Editing a minibinder against a Burkholderiales general stress protein

The target is the general stress protein FMN-binding split barrel domain-containing protein from Burkholderiales.

Target sequence: MHKSTSKDLFDLVSEFDIAMLVTHSPNGMHARPMAIARLDVGMCTTYFVTDLNSIKVDEINANPHALVTFQGARKYASVSGELSILKDRELIEGMWKEMWKVWFPNGKSDPNIAILKFTAHEGEFWDNAGMQALKYVYSAAKAYISGTRPEPDKEQHSKVVLKQGK

Starting binder sequence: DREIEDLLRQLERSDDIQALYMAILFEMRFMVRRGASREELEEVYDQIEEILRRRGMPPERARGRIARARDVFERAFRELQQ

Computed backbone of the complex, before any changes:
């Protein structure tokens, strides 16, 4: 049996239905919980649904760099990367979930629906059952493009966790 | 319940109403899975609707969004009863 580190991390993050999306703003940063529409570990990509009229769309257009965090009872992840706003109707209708009618009453044809594509560049995981941070999944996008297998970073980099004092 | 209360407070103040609204409704799925009563769910719906109105949403639009949420969860209830 062959097991890759990407699958282990996919299993971890696939346990989350909601992630925190952090975007830049003129006054610093804004964060909000976002329902996950799709997770593609092989491409290091997370997709969210958004309303084109929301302020986060303006923030992303101004600065596409973002942070996504996953927080559970014993599991934490912090992933940095970039957002793209996708308005392709075939993509939107193909990703459509009935639950989205709670905000988009006109259904999958609603013109205000867009997809946020988050492409991960780097990140860290913690399992607070006494486990160490795991960093190696986040290089998969680079390795996929370059044809090389990503390697885990040293434990010193696991302290990218934001300090309390800033 | 405590998580939903915290999200409701955030909905009152947040600049991103759509994200918070979706997050609250996703958390309500756990209430359904735990066997929450219909009255407990209605309490949450009522609080969301009131907050949306206080945030300036026209009453008919706020009511319509909550009616849609009920419809979605009524289907989920029927599926869980299998």
């Amino acid at each position: 049996m062959h097991k890759s580190t990407s699958k282990d991390l996919f299993d971890l993050v696939s346990e989350f239905d909601i992630a925190m999306l952090v975007t830049h703003s003129p006054n610093g940063m804004h964060a909000r919980p976002m329902a996950i529409a799709r997770l593609d570990v092989g491409m290091c990509t997370t997709y969210f649904v958004t309303d084109l009229n929301s302020i986060k769309v303006d923030e992303i257009n101004a600065n596409p760099h973002a942070l996504v965090t996953f927080q559970g009872a014993r599991k934490y992840a912090s992933v940095s990367g970039e957002l793209s706003i996708l308005k392709d109707r075939e993509l939107i209708e193909g990703m459509w979930k009935e639950m989205w009618k709670v905000w988009f009453p006109n259904g999958k044809s609603d013109p205000n629906i867009a997809i946020l594509k988050f492409t991960a560049h780097e990140g860290e995981f913690w399992d607070n059952a006494g486990m160490q941070a795991l960093k190696y999944v986040y290089s998969a996008a680079k390795a996929y493009i370059s044809g090389t297998r990503p390697e885990p970073d040293k434990e010193q980099h696991s302290k990218v966790v934001l300090k309390q004092g800033k | 319940d405590r998580e939903i209360e915290d999200l409701l407070r955030q909905l009152e103040r947040s600049d991103d109403i759509q994200a918070l609204y979706m997050a609250i409704l996703f958390e309500m799925r756990f209430m359904v899975r735990r066997g929450a009563s219909r009255e407990e769910l209605e309490e949450v719906y009522d609080q969301i609707e009131e907050i949306l109105r206080r945030r300036g949403m026209p009453p008919e639009r706020a009511r319509g969004r909550i009616a849609r949420a009920r419809d979605v969860f009524e289907r989920a209830f029927r599926e869980l009863q299998q």

Every structure here is modelled, and every effect on binding comes from a calculation rather than an experiment.

Q: Step 1 is Y21L, in the binder's second helix. The starting design cannot be placed reliably on the target, so Tyr21 has no known partners. What does trading its ring for leucine do?

A: The variant comes out behind in the prediction. Its placement is also uncertain, so contacts cannot explain why. The starting design remains the current lead.

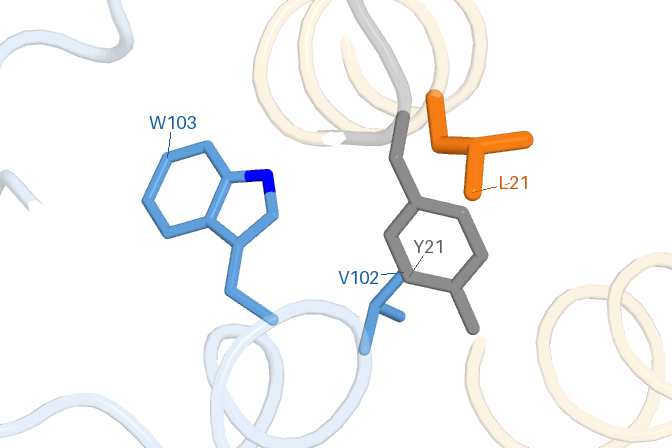
Y21L near target Val102 and Trp103, with the old side chain gray, the new one orange and target residues blue. Only one of the repeated predictions is pictured each time, with dashes for its possible hydrogen bonds; the text goes by what most predictions agree on, which may be fewer bonds.

Q: Step 2, E27L, replaces an acid in the same helix, again with no known partners. How does a hydrophobic side chain fare here?

A: Predicted affinity is lower, and Glu27 stays. No dependable binding geometry emerges to suggest a cause.

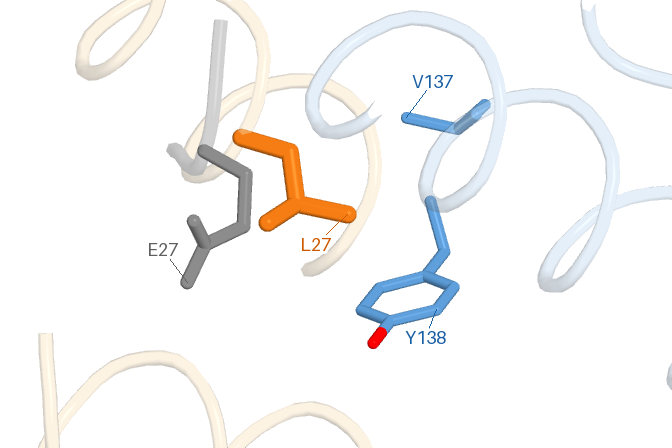
E27L with target Val137 and Tyr138, the old binder overlaid on the new pose.

Q: Step 3 pairs D15L, in a binder loop, with F26W, in helix 2. Neither original residue has assignable contacts. What comes of more hydrophobic bulk?

A: The pair is predicted to impair binding and is dropped. The complex is still ill defined, and neither edit can be blamed individually.

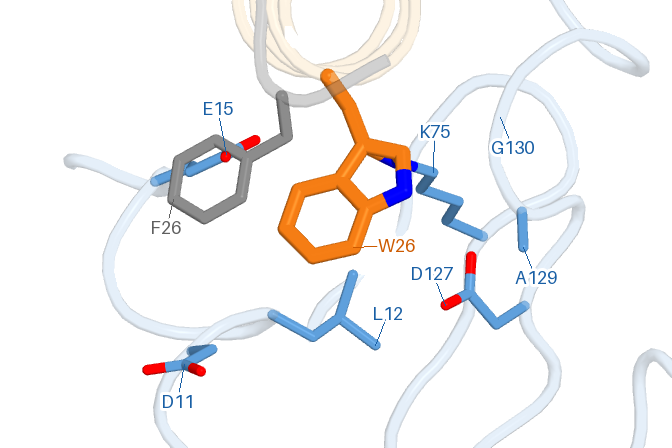
F26W with target residues including Leu12, Glu15 and Lys75, the old binder overlaid on the new pose.

Q: Step 4 combines D16P in the loop with L25K in helix 2, where partners are likewise unknown. What do a rigid proline and a new positive charge bring?

A: Together they are predicted to be damaging, with no trustworthy interface to show why. Neither is kept.

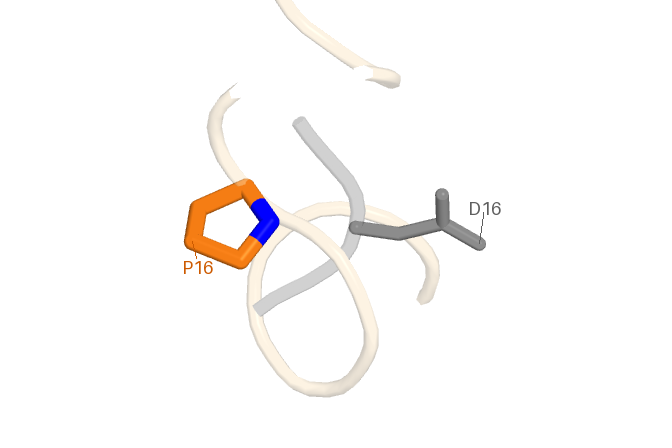
D16P, the old binder overlaid on the new pose, with no target residue near enough to draw.

Q: Step 5, F26Y, adds just a hydroxyl to binder Phe26, whose contacts are undefined. Does it matter?

A: It is predicted to improve binding, and this variant becomes the current lead. The binder now settles into a definite position, with Tyr26 against target Ile18, Ala35 and Met99 and hydrogen bonded to target Trp100. The ring probably suits the nonpolar patch while the hydroxyl helps fix its orientation.

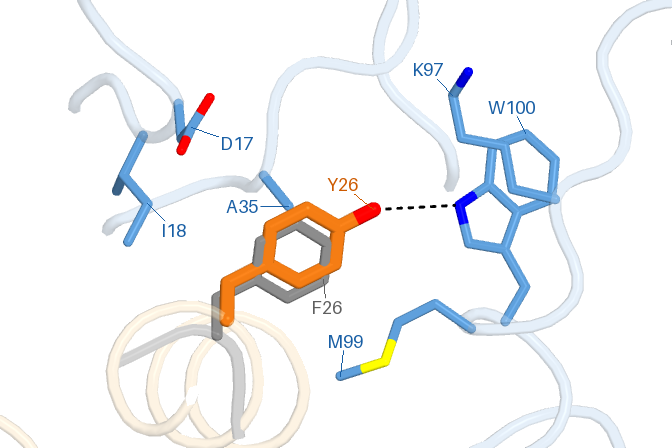
F26Y among target residues including Ile18, Ala35, Met99 and Trp100.

Q: Step 6 makes A23L and Y26F in helix 2. Ala23 rests on target Pro33, and Tyr26 has the contacts just described. What happens with more bulk at one site and no hydroxyl at the other?

A: Predicted affinity is far lower, and both edits are discarded. The binder loses its defined placement. The missing hydroxyl is a likely cause, given step 5, though Leu23 might also crowd target Pro33.

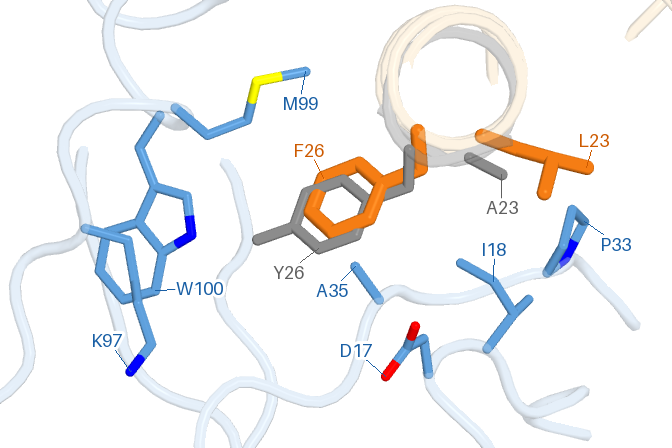
Y26F and A23L with target residues including Ile18, Pro33, Met99 and Trp100.

Q: Step 7 couples Y26F with R68W in helix 4. Binder Tyr26 bonds to target Trp100, while Arg68 lies against target Lys101 and Pro105. How does this combination compare?

A: It comes out far behind in the prediction, again without a reliable placement, so the current lead stands. Trp68 is not tested alone, but every design with Phe26 has lacked a settled position, which points to the hydroxyl.

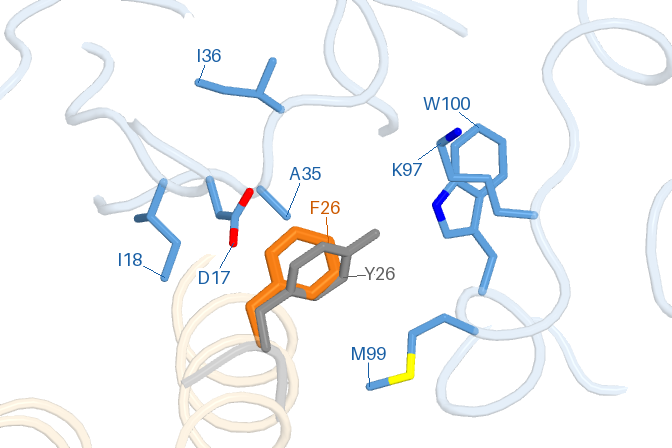
Y26F overlaid on the earlier design's pose, with target residues including Ile18, Ala35, Met99 and Trp100.

Q: Step 8 is R65L in helix 4. Arg65 leans on target Trp103 and hydrogen bonds to its backbone. What follows when leucine takes its place?

A: The edit is predicted to be advantageous and is kept. Leu65 retains the Trp103 contact without the hydrogen bond. Binder Met22 now reaches target Met99. Binder Arg68 leaves target Lys101 to touch Val102 and bond to its backbone, while binder Tyr21 loses its own bond there. A nonpolar side chain seems to suit this hydrophobic surface, and the neighboring shifts may contribute.

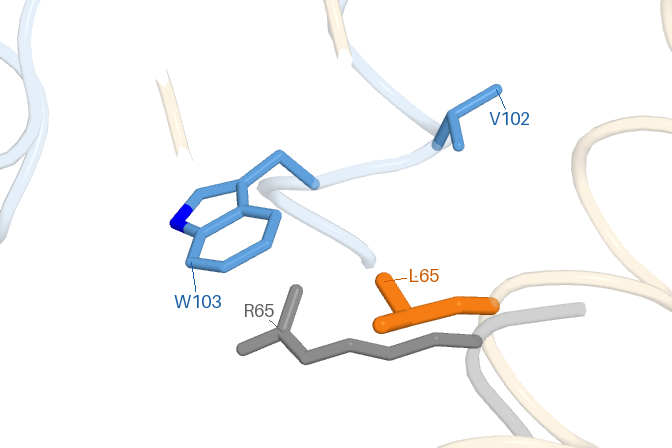
R65L beside target Val102 and Trp103.

Q: Step 9, L20V, shortens a helix 2 residue that sits on target Pro33. What is the effect of one carbon fewer?

A: Predicted affinity is much higher, and Val20 joins the current lead. It still touches Pro33, while binder Tyr26 picks up target Ile18, a contact that varies between models, and binder Met22 loses target Met99. The smaller side chain may let the helix seat more comfortably, though the contacts hardly explain so large a gain.

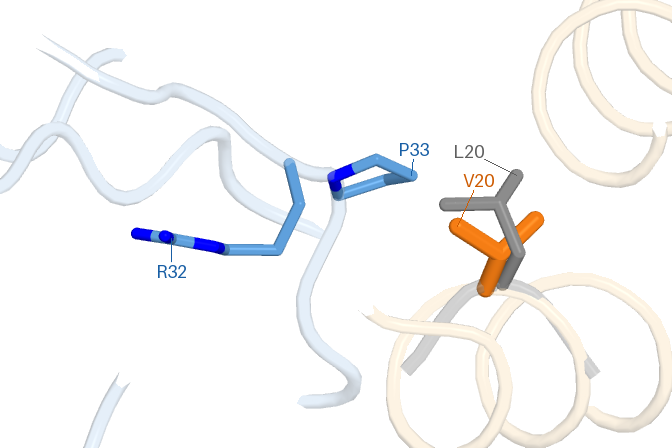
L20V beside target Arg32 and Pro33.

Q: Step 10 is A69F in helix 4, where Ala69 meets target Val102. How does a ring compare with a methyl group?

A: It is predicted to be highly damaging, so Ala69 stays. Phe69 still meets Val102, but binder Arg68 stops packing against that residue and binder Phe73 loses target Met99. The ring probably needs more room than the site offers and displaces its neighbors.

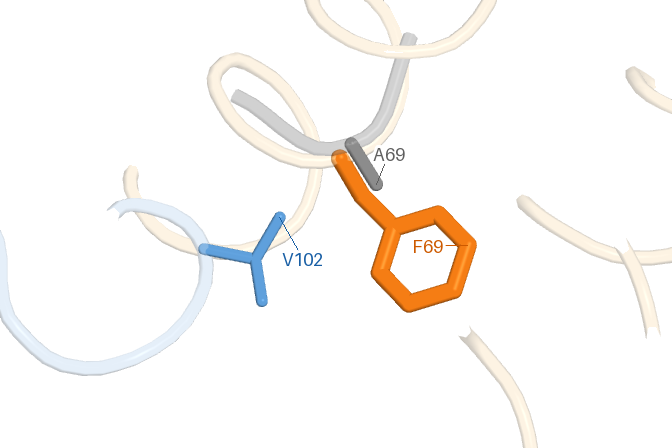
A69F beside target Val102.

Q: Step 11 joins Y26I with R75M in helix 4. Tyr26 here contacts target Asp17, Ile18, Ala35 and Met99. Arg75 forms a salt bridge with target Glu98 but also lies near the positive target Lys101. Where does the balance fall?

A: The pair is predicted to impair binding severely and is set aside. The binder can no longer be positioned with confidence. Losing the tyrosine, the salt bridge or both could be responsible.

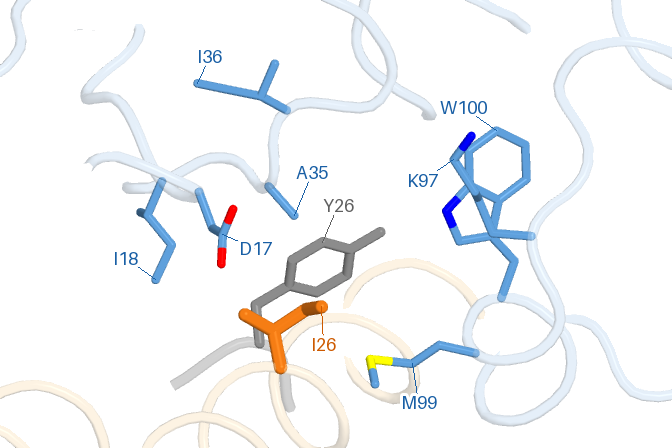
Y26I overlaid on the earlier design's pose, with target residues including Asp17, Ile18, Ala35 and Met99.

Q: Step 12 is L65K. In the current lead, Leu65 covers target Val102 and Trp103. What does a longer chain with a charged tip do?

A: This variant falls far behind in the prediction and is not kept. Lys65 touches only Trp103. Binder Arg68 loses its packing and hydrogen bond with target Val102, and binder Leu25 loses target Met99, although binder Met22 gains Val102. As with arginine earlier, a positive charge appears poorly matched to this spot.

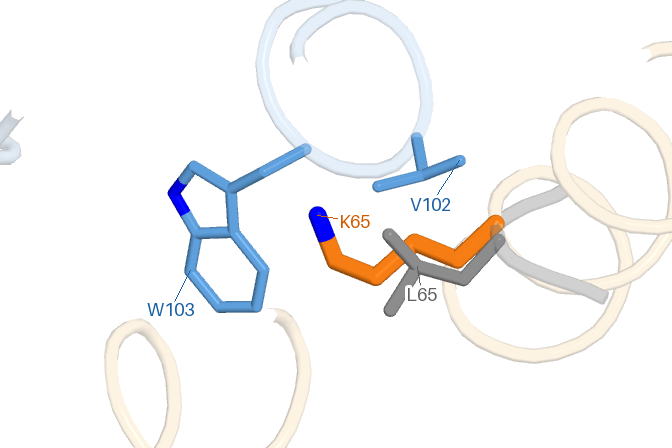
L65K beside target Val102 and Trp103.

Q: Step 13 makes Y21L and L25M in helix 2. Tyr21 lies on target Val102 and Trp103, and Leu25 on target Met99 and Val102. How do these edits fare together?

A: They come out ahead in the prediction, and both are carried forward. Leu21 touches Trp103, and Met25 keeps both of its predecessor's partners. Binder Gln10 and Met22 gain target Pro33 and Met99 respectively, while binder Arg68 stops packing against Val102. The helix may fit the surface more evenly. Y21L was unfavorable in step 1, so its effect may depend on the surrounding design.

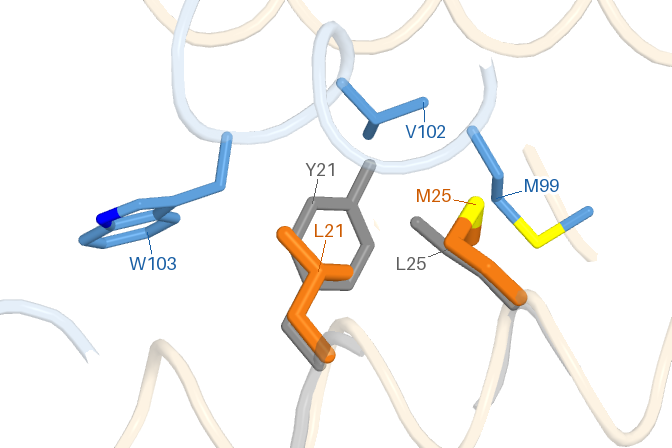
L25M and Y21L with target Met99, Val102 and Trp103.

Q: Step 14, M25L, restores leucine where binder Met25 touches target Met99 and Val102. What does undoing that edit alone show?

A: It is predicted to be tolerated, with essentially no change, and the current lead keeps Met25. Leu25 has the same partners, though binder Met22 loses Met99. Since either side chain serves, the previous gain probably comes mainly from Y21L.

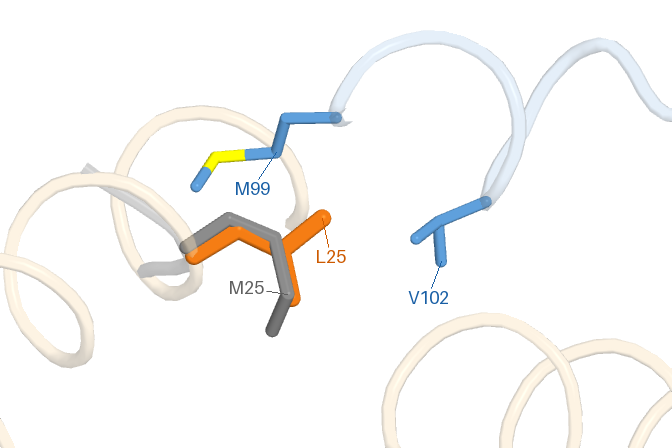
M25L beside target Met99 and Val102.

Q: Step 15 combines F30R in helix 2 with L65M in helix 4. Phe30 has no consistent contact with the target, while Leu65 rests on target Val102 and Trp103. What is the result?

A: Predicted affinity is higher, and both edits enter the current lead. Arg30 also lacks a steady partner, Met65 retains both contacts, and binder Tyr26 loses target Ile18. Flexible methionine may follow the surface more closely, or arginine may suit a position outside the interface, but their contributions cannot be separated.

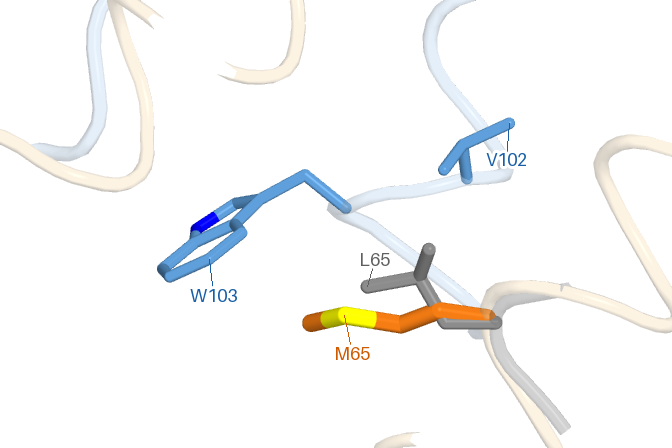
L65M beside target Val102 and Trp103.

The step 15 design is the best overall, far ahead of the start in the prediction. It differs from the start by L20V, Y21L, L25M, F26Y, F30R and R65M.

Final binder sequence: DREIEDLLRQLERSDDIQAVLMAIMYEMRRMVRRGASREELEEVYDQIEEILRRRGMPPERARGMIARARDVFERAFRELQQ

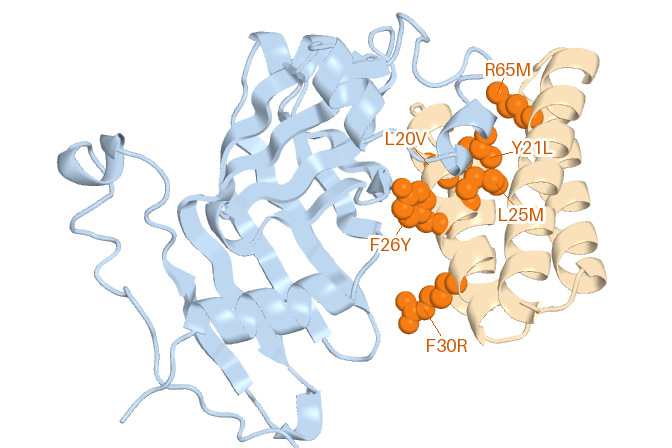
The whole final complex, with the target pale blue, the binder pale orange and side chains that differ from the start as orange spheres.

What, then, does this target want from a binder? The predictions favor tyrosine at binder position 26, with its ring against target Ala35 and Met99 and its hydroxyl available to Trp100. They also favor medium-sized nonpolar side chains over target Met99, Val102 and Trp103: leucine at binder position 21 once the interface is established, and leucine or methionine at 25 and 65. Small residues are preferred at other contacts, with binder Val20 and Ala23 facing target Pro33, and alanine at 69 near target Val102.

Polar contacts surround this core in the final model. Binder Asp16 pairs with target Arg32 and Lys56, binder Asp71 with target Lys101, and binder Arg75 with target Glu98. Binder Gln18 hydrogen bonds to target Lys56 and the Asp51 backbone, and binder Arg68 to the backbone of target Lys101 and Val102. None of these binder residues is edited alone, so their individual worth is uncertain.

The predictions argue against losing Tyr26, placing a positive charge at binder position 65, or adding bulk such as leucine at 20 or phenylalanine at 69.